# Reading a minibinder's interface with a Cytophaga aurantiaca protein

Our starting design is a helical minibinder of 91 residues, set against a T9SS type A sorting domain-containing protein from Cytophaga aurantiaca. Every structure and binding effect here is computed rather than measured.

Target: ANKTVPGNCGCNKTENSCLDCAGIPNGTAAMDACMICSGGTTGITPVTNANQCGITTGNKNTNNIQGIQVSPNPFSEQLELILPVDAHIQLIDANGQLVFEDANVHSIQTSGFANGLYLLRIITPDGISILKVIKH

Starting design: DNKDLKKYYESVISRAKERFAIIYKNNNDDDDDDDDEVLEEMFEKGEKAFQKRYEAFLRRSSSSSSSASAIAAIAKIAQQFFNILLILLLQ

Co-folded model of the target and the binder:
């Protein structure tokens, strides 16, 4: 097999040999309407409507996926998740960095995480819920 | 190659700003007349910090052999930028 030549799609392959946002040559993952790398090998279904990128802030939800429960908040040693549907889970720290990512988990072990604000992003084919959670 | 990476960086940052503006306006139902000013201030702060991250990345990735991983890294930088905007909104 030939080695991939570096450059912007400069390998010995067709235009589709460009790396996608997940870093896969000839991949089809792309940034969706919520700026989430999705499709291709990611296991994440792209969201096509920016209105589905809503933030759950109590009563003014723009996108709220029924049956999702997250506790405790504030958390310390773990976050427990009740997910009524298959979901991809991302936990993002106060610097905007992804610190946990997995699918269909029911518990995130957080004892090693810094105290502070986190975004919990819950991604389903029907939409995204973004919740503010706080670690003490 | 660096010209292409810069163009890619600028395009993904612009896209992140467009998507965030939609989310911001949906979350702020009153359409306050200072929304555009608040958005531009948020964008300016975020872009300044993340431009430095991009420039530092380019210094480490001057070899053409790293261009494929550079696209993925720039995409991740843009996601972090978008996430910072969300955090600023939720504070």
């Amino acid at each position: 097999a030939n080695k991939t030549v570096p450059g912007n799609c400069g390998c010995n392959k067709t235009e589709n040999s460009c790396l996608d946002c997940a870093g896969i040559p000839n991949g089809t993952a792309a940034m969706d309407a919520c700026m989430i790398c999705s499709g291709g090998t990611t296991g994440i279904t792209p969201v096509t409507n920016a209105n589905q990128c809503g933030i759950t802030t109590g009563n003014k939800n723009t996108n709220n996926i029924q049956g999702i429960q997250v506790s405790p908040n504030p958390f310390s040693e773990q976050l427990e998740l009740i997910l009524p549907v298959d979901a991809h889970i991302q936990l993002i720290d106060a610097n905007g960095q992804l610190v946990f990512e997995d699918a269909n988990v029911h518990s995130i072990q957080t004892s090693g995480f810094a105290n502070g604000l986190y975004l919990l992003r819950i991604i389903t084919p029907d939409g995204i819920s973004i919740l503010k959670v706080i670690k003490h | 190659d660096n010209k292409d990476l810069k163009k890619y960086y600028e395009s993904v940052i612009s896209r992140a700003k467009e998507r965030f503006a939609i989310i911001y306006k949906n979350n702020n139902d009153d359409d306050d007349d200072d929304d555009d000013e608040v958005l531009e201030e948020m964008f300016e702060k975020g872009e300044k910090a993340f431009q430095k991250r991009y420039e530092a990345f380019l210094r480490r990735s001057s070899s053409s052999s790293s261009s494929a991983s550079a696209i993925a890294a720039i995409a991740k930088i843009a996601q972090q930028f978008f996430n910072i905007l969300l955090i600023l909104l939720l504070q």

The binder's first helix lies against the target's Ala33, Met35 and a loop spanning Ala50 to Ile55. Its third helix reaches from the target's Leu19, past Met31, Met35 and the loop around Gly96, to the strand residues Leu117, Leu119 and Lys132. Each variant is made from the current lead, the best design so far, and compared with it.

## L90G

Does L90G make this a weaker binder?

Result: No, predicted binding is about the same.

The binder's Leu90, at the end of helix 3, rests on the target's Ile55 and hydrogen-bonds through its backbone to Lys132. Glycine gives up the packing but keeps the bond, which needs no side chain. The starting design remains the lead.

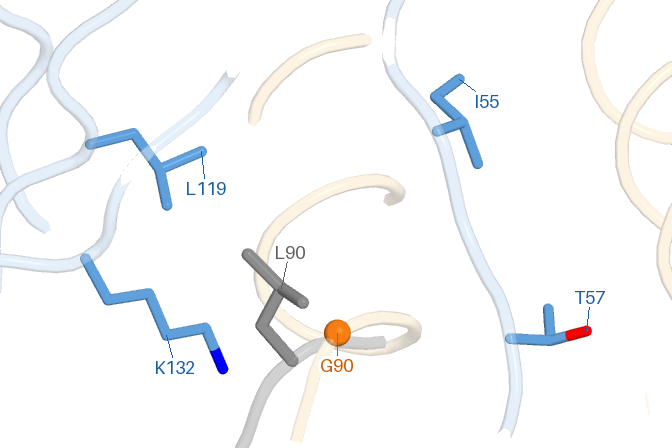
L90G near the target's Ile55, Leu119 and Lys132, with the old side chain gray, the new one orange and target residues blue. Only one of the repeated predictions is pictured each time, with dashes for its possible hydrogen bonds; only those that persist from model to model count as bonds in the text.

## N83S

Does N83S improve binding, or is it a liability?

Result: It's a predicted liability.

The binder's Asn83 contacts the target's Ile92 and Gly96, and hydrogen-bonds to Arg121 and the Gly96 backbone. Serine keeps only the Gly96 contact, and the binder's neighbouring Gln80 and Ile84 also lose packing. Serine is probably too short to span this site, so Asn83 stays.

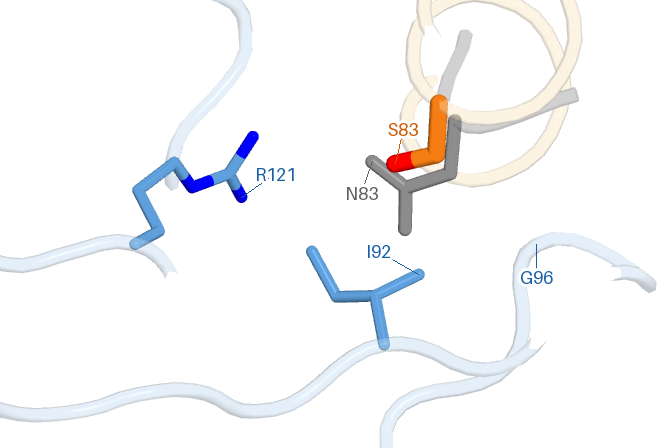
N83S beside the target's Ile92, Gly96 and Arg121.

## N83D and L86R

Where does the N83D, L86R variant stand relative to the current lead?

Result: Far behind it in predicted binding.

No reliable pose emerges, so there are no new contacts to read. Aspartate cannot donate a hydrogen bond as the binder's Asn83 can, and arginine puts a charge where Leu86 meets the target's hydrophobic Leu119. Either could be responsible, and both are dropped.

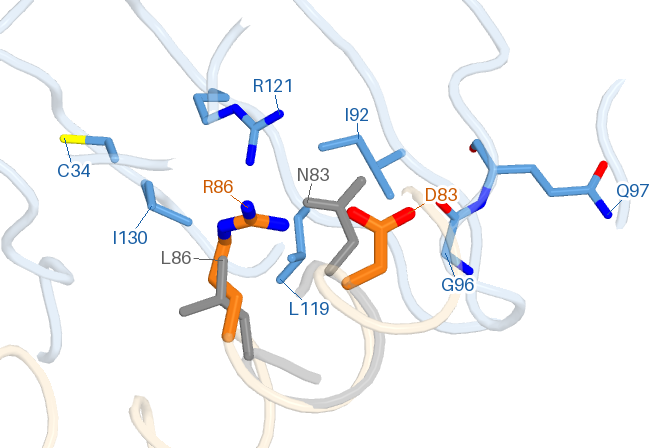
N83D and L86R laid onto the earlier design's pose, near the target's Gly96, Leu119 and Arg121.

## A68L and Q79F

Is my colleague right that the A68L, Q79F variant binds more poorly than the current lead?

Result: Yes, the prediction agrees.

The binder's Gln79 lies against the target's Met31 and hydrogen-bonds to the Met35 backbone. Phenylalanine cannot make that bond and only grazes the surface. At binder position 68, leucine meets the target's Ser17 where alanine meets Leu19. The lost bond is a plausible cause, though the swaps are tested together. Neither is kept.

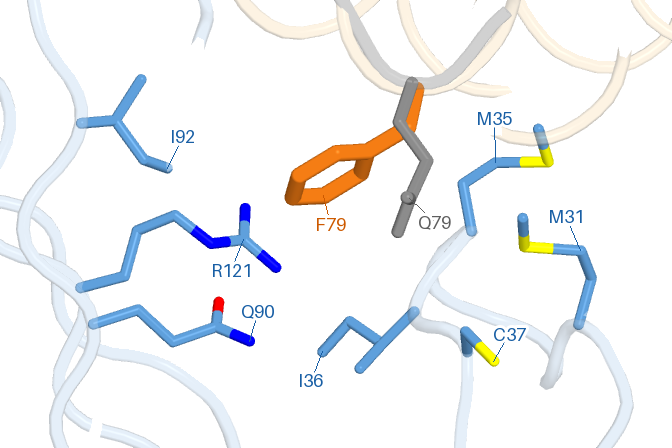
Q79F beside the target's Met31, Met35 and Arg121.

## E40P and I87L

Do E40P and I87L weaken binding?

Result: No, predicted binding is essentially unchanged.

Binder position 40, in helix 2, has no lasting target contact as glutamate or proline. At 87, leucine covers the same target residues as isoleucine: Ala94, Leu117 and Leu119. This hydrophobic patch seems to accept either shape. The lead stands.

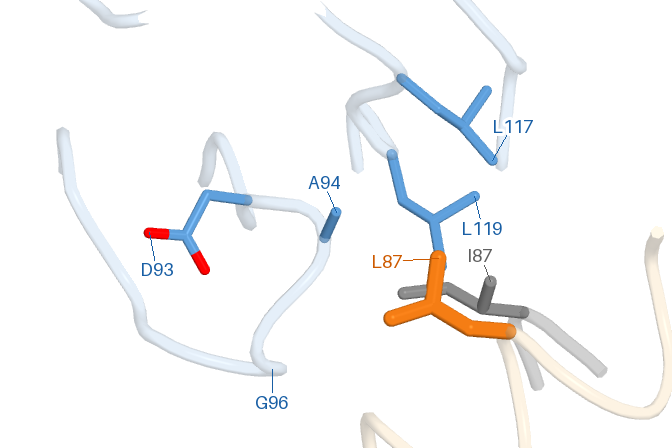
I87L against the target's Ala94, Leu117 and Leu119.

## Q79F and I84M

Do Q79F and I84M improve binding, or are they a liability?

Result: Together, they're a predicted liability.

The binder's Phe79 again forfeits the bond to the target's Met35 backbone. Met84 keeps isoleucine's contact with the target's Asn95 but loses Gly96. Both variants containing Q79F fall behind, which casts suspicion on it without isolating it. The pair is set aside.

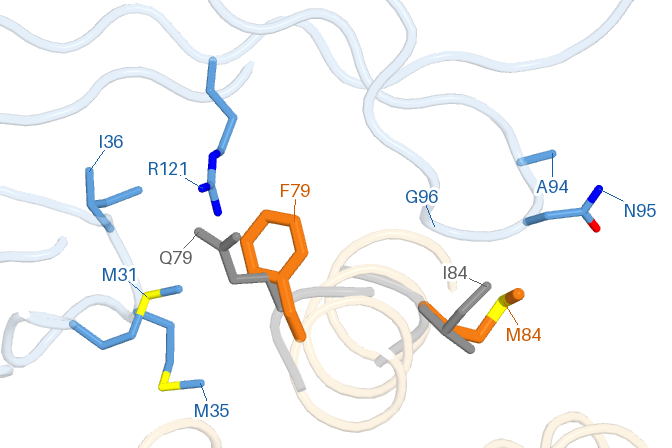
Q79F and I84M near the target's Met31, Met35, Asn95 and Gly96.

## L86E and L90Y

Where does the L86E, L90Y variant stand against the current lead?

Result: Behind it in predicted binding.

The binder's Glu86 still touches the target's Leu119 and adds a salt bridge to Arg121, while Tyr90 keeps leucine's contacts. But the pose shifts, and the binder's Arg19, Asn26 and Phe82 lose contacts with the target's Ala33, Asn51 and Cys34, respectively. The salt bridge apparently fails to pay for that disruption, and neither swap is kept.

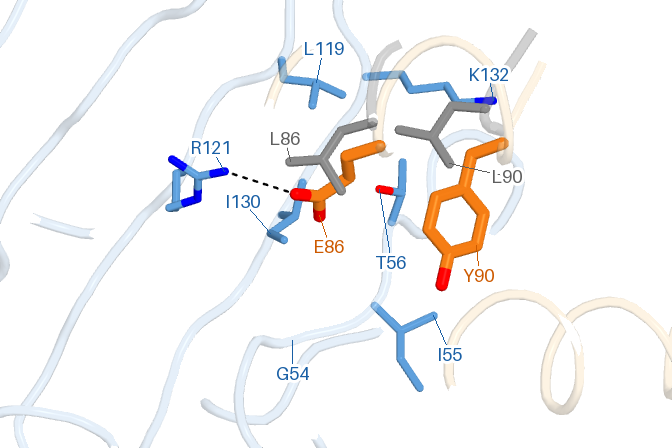
L86E and L90Y near the target's Ile55, Leu119, Arg121 and Lys132.

## I71F and A72Y

My colleague thinks the I71F, A72Y variant binds more poorly than the current lead. Is that so?

Result: No, it is predicted to bind more strongly.

The binder's Ala72 has no stable contact, whereas tyrosine reaches the target's loop residues Leu19, Cys21 and Gly23. At binder position 71, isoleucine brushes the target's Leu19 and phenylalanine finds no consistent partner. The new packing at 72 is the likelier explanation, but the swaps are not separated. Both enter the new lead.

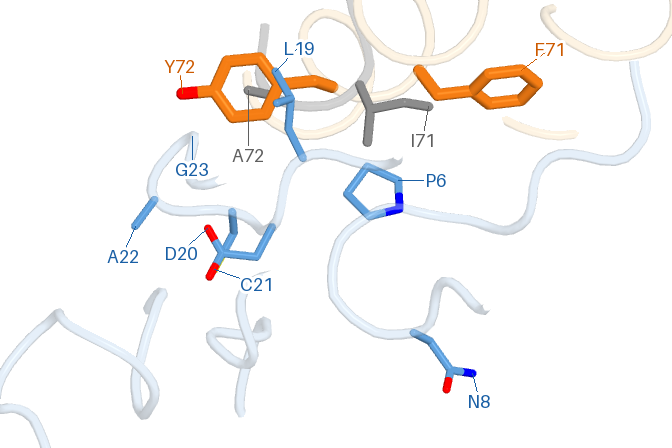
I71F and A72Y beside the target's Leu19, Cys21 and Gly23.

## S67E and I87L

Do S67E and I87L make this a weaker binder?

Result: No, computed binding is much the same.

The binder's Leu87 again matches isoleucine's contacts. Position 67 merely trades a glancing touch on the target's Asn16 for one on Lys13. The bond from the binder's Gln79 to the target's Met35, missing in the current lead's model, reappears without a clear benefit. The lead is unchanged.

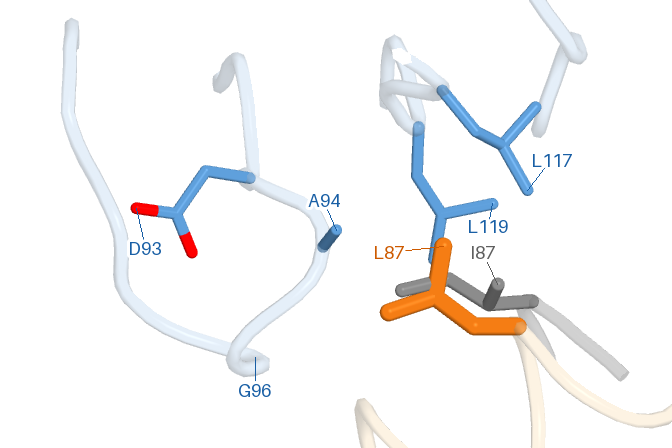
I87L beside the target's Ala94, Leu117 and Leu119.

## S67E

Does S67E alone improve binding, or is it a liability?

Result: Neither; it's predicted to be neutral.

The binder's Glu67 finds no regular partner, and its Leu86 loses a contact with the target's Ile130. Position 67 appears too peripheral for this added charge to matter. Serine stays.

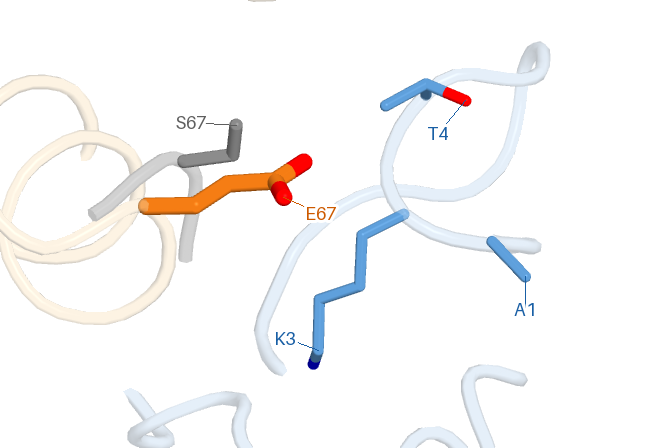
S67E with the target's Ala1, Lys3 and Thr4.

## N28D and D29G

Where does the N28D, D29G variant stand relative to the current lead?

Result: Level with it in predicted binding.

Both swaps lie in a binder loop. Asp28 gains a faint contact with the target's Thr57, and Gly29 gives up aspartate's faint contact with Lys60. Elsewhere, helix 1 gains a little packing while helix 3 loses some, and the changes may cancel. Neither swap is carried forward.

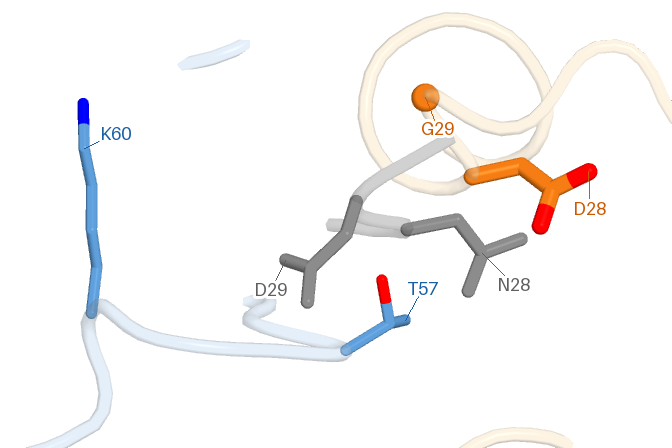
N28D and D29G near the target's Thr57 and Lys60.

## A68S

Does the A68S variant bind more poorly than the current lead, as my colleague suspects?

Result: No, predicted binding is comparable.

The binder's Ala68 now only skims the target's Asn16, Ser17 and Cys18. Serine settles against the latter two and hydrogen-bonds to the Ser17 backbone. A bond at an edge may earn little, since it replaces bonds to water. Alanine stays.

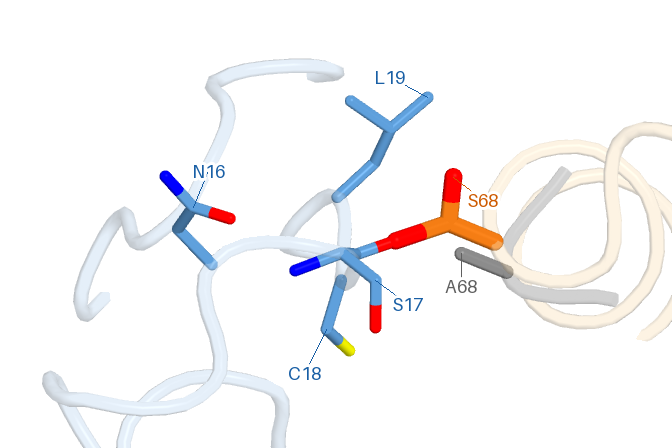
A68S beside the target's Asn16, Ser17 and Cys18.

## I84N

Does I84N make this a weaker binder?

Result: No, a stronger one, by prediction.

The binder's Ile84 leans on the target's Asn95 and Gly96. Asparagine instead hydrogen-bonds to the Ala94 backbone, suggesting that this loop suits a polar partner. The binder's Gln79 also regains its bond to the target's Met35. The gain comes even though the binder's Asn83 loses its bond to the target's Arg121, and Leu86 and Ile87 shed some packing. I84N joins the lead.

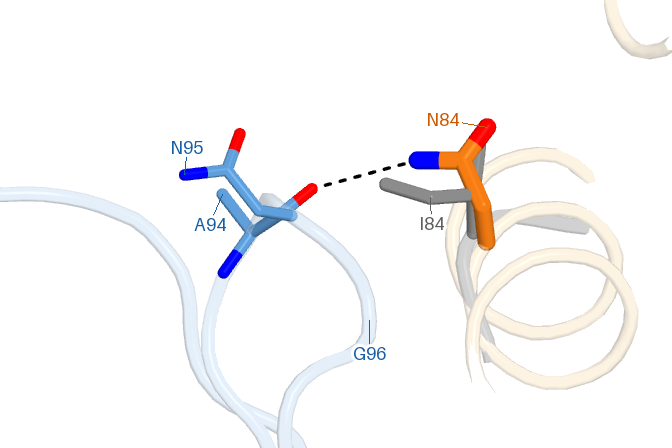
I84N against the target's Ala94, Asn95 and Gly96.

## V12M and A75M

Do V12M and A75M improve binding, or are they a liability?

Result: They improve predicted binding.

The binder's Ala75 hardly reaches the target's Met31, while the longer, flexible methionine nestles against Asp20, Cys21 and Met31. In helix 1, Met12 just brushes the target's Met35, where valine has no firm contact. Filling the space at 75 probably matters more, though neither swap is tested alone. Both join the lead.

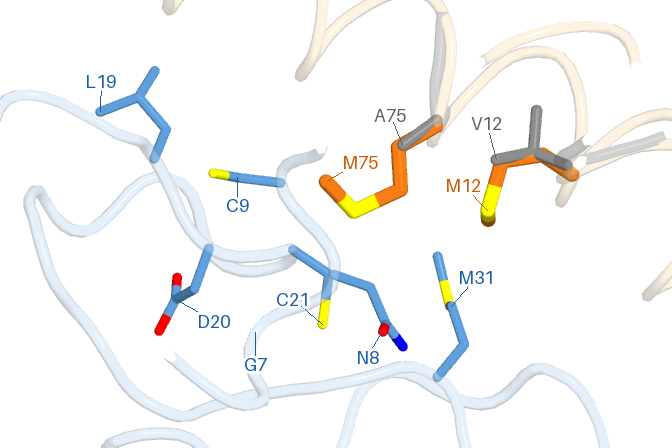
V12M and A75M near the target's Asp20, Cys21 and Met31.

## L90D

Where does the L90D variant stand against the current lead?

Result: Far behind it in predicted binding.

The binder's Leu90 now sits on the target's Leu119. Aspartate touches Lys132 but loses both that packing and the backbone bond to Lys132. Farther off, the binder's Tyr8 and Phe71 lose contacts around the target's Gly10. Since glycine is tolerated at 90 in the starting design, the trouble may be a charge beside a hydrophobic surface, together with the broken bond. Leucine stays.

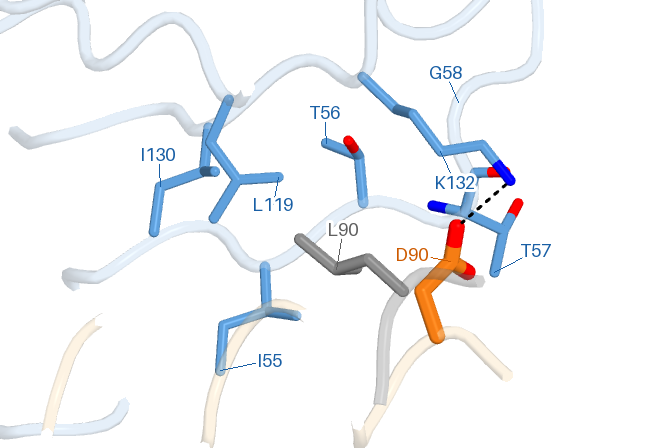
L90D near the target's Ile55, Leu119 and Lys132.

## R53L and Y72R

Is my colleague right that the R53L, Y72R variant binds more poorly than the current lead?

Result: No, computed binding is comparable.

The binder's Leu53 loses arginine's bond to the target's Asn95 backbone, but the binder's Gln80 picks one up there. Arg72 keeps tyrosine's packing on the target's Leu19 and Gly23 and hydrogen-bonds to the Cys21 backbone. Reach may therefore matter more at 72 than an aromatic ring. The lead holds.

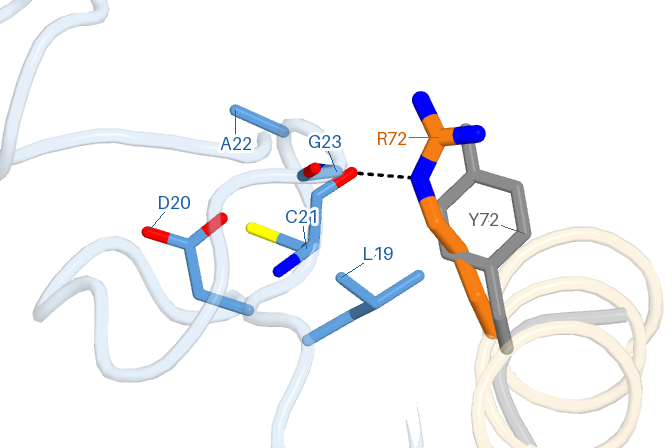
Y72R beside the target's Leu19, Cys21 and Gly23.

## S69A

Does S69A weaken binding?

Result: No, predicted binding is about the same.

Serine and alanine at binder position 69 both only graze the target's Leu19, so the hydroxyl seems to contribute little. The swap is not kept.

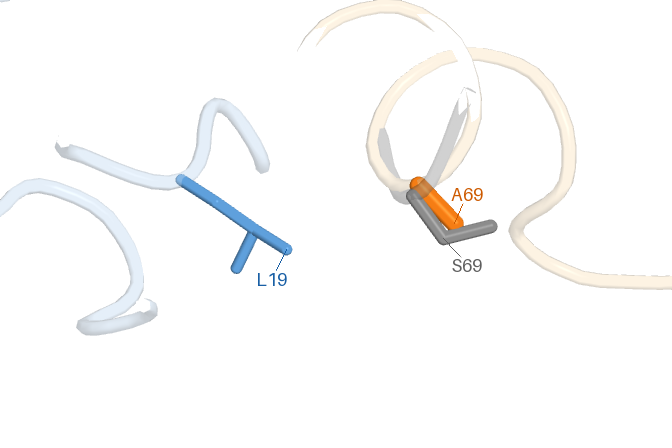
S69A beside the target's Leu19.

## The design that comes out on top

The overall best carries V12M, I71F, A72Y, A75M and I84N. It is predicted to bind far better than the starting design, with a confidently modelled interface.

Final design: DNKDLKKYYESMISRAKERFAIIYKNNNDDDDDDDDEVLEEMFEKGEKAFQKRYEAFLRRSSSSSSSASAFYAIMKIAQQFFNNLLILLLQ

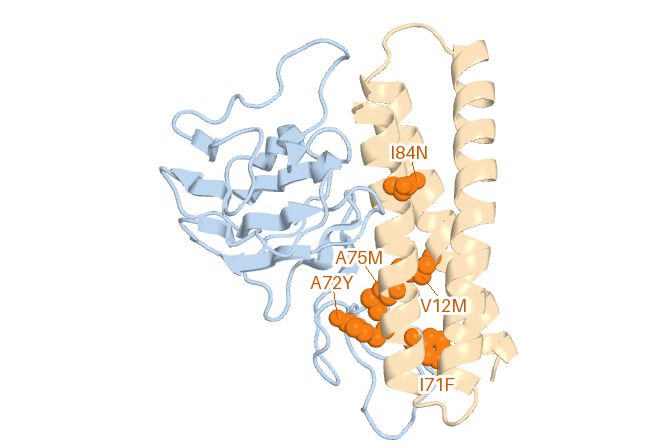
The whole final complex, with the target pale blue, the binder pale orange and the side chains that differ from the start as orange spheres.

## What this target wants

The predictions favor a binder whose third helix carries most of the interface. Helix 1 supports it, with Arg19 at the target's Met31 to Met35 and Ile22, Ile23 and Asn26 along the Ala50 to Ile55 loop.

Near the start of helix 3, they favor side chains with reach: tyrosine or perhaps arginine at 72, and methionine at 75, against the target's Leu19 to Gly23 and Met31. The binder's Phe71 ends up against the target's Cys9 to Cys11.

In the middle, they favor amides that bond to the target's backbone: Gln79 to Met35, Asn83 to Gly96 and Asn84 to Ala94. Hydrophobic side chains suit binder positions 82, 86, 87 and 90, which together cover the target's Met35, Ile55, Ala94 and Leu119. Position 87 accepts isoleucine or leucine.

The swaps tried at binder positions 28, 29, 40, 67 and 69 make little predicted difference. The predictions argue against serine at 83 and aspartate at 90 and, less certainly because these are tested only in pairs, against phenylalanine at 79, aspartate at 83 and a charge at 86.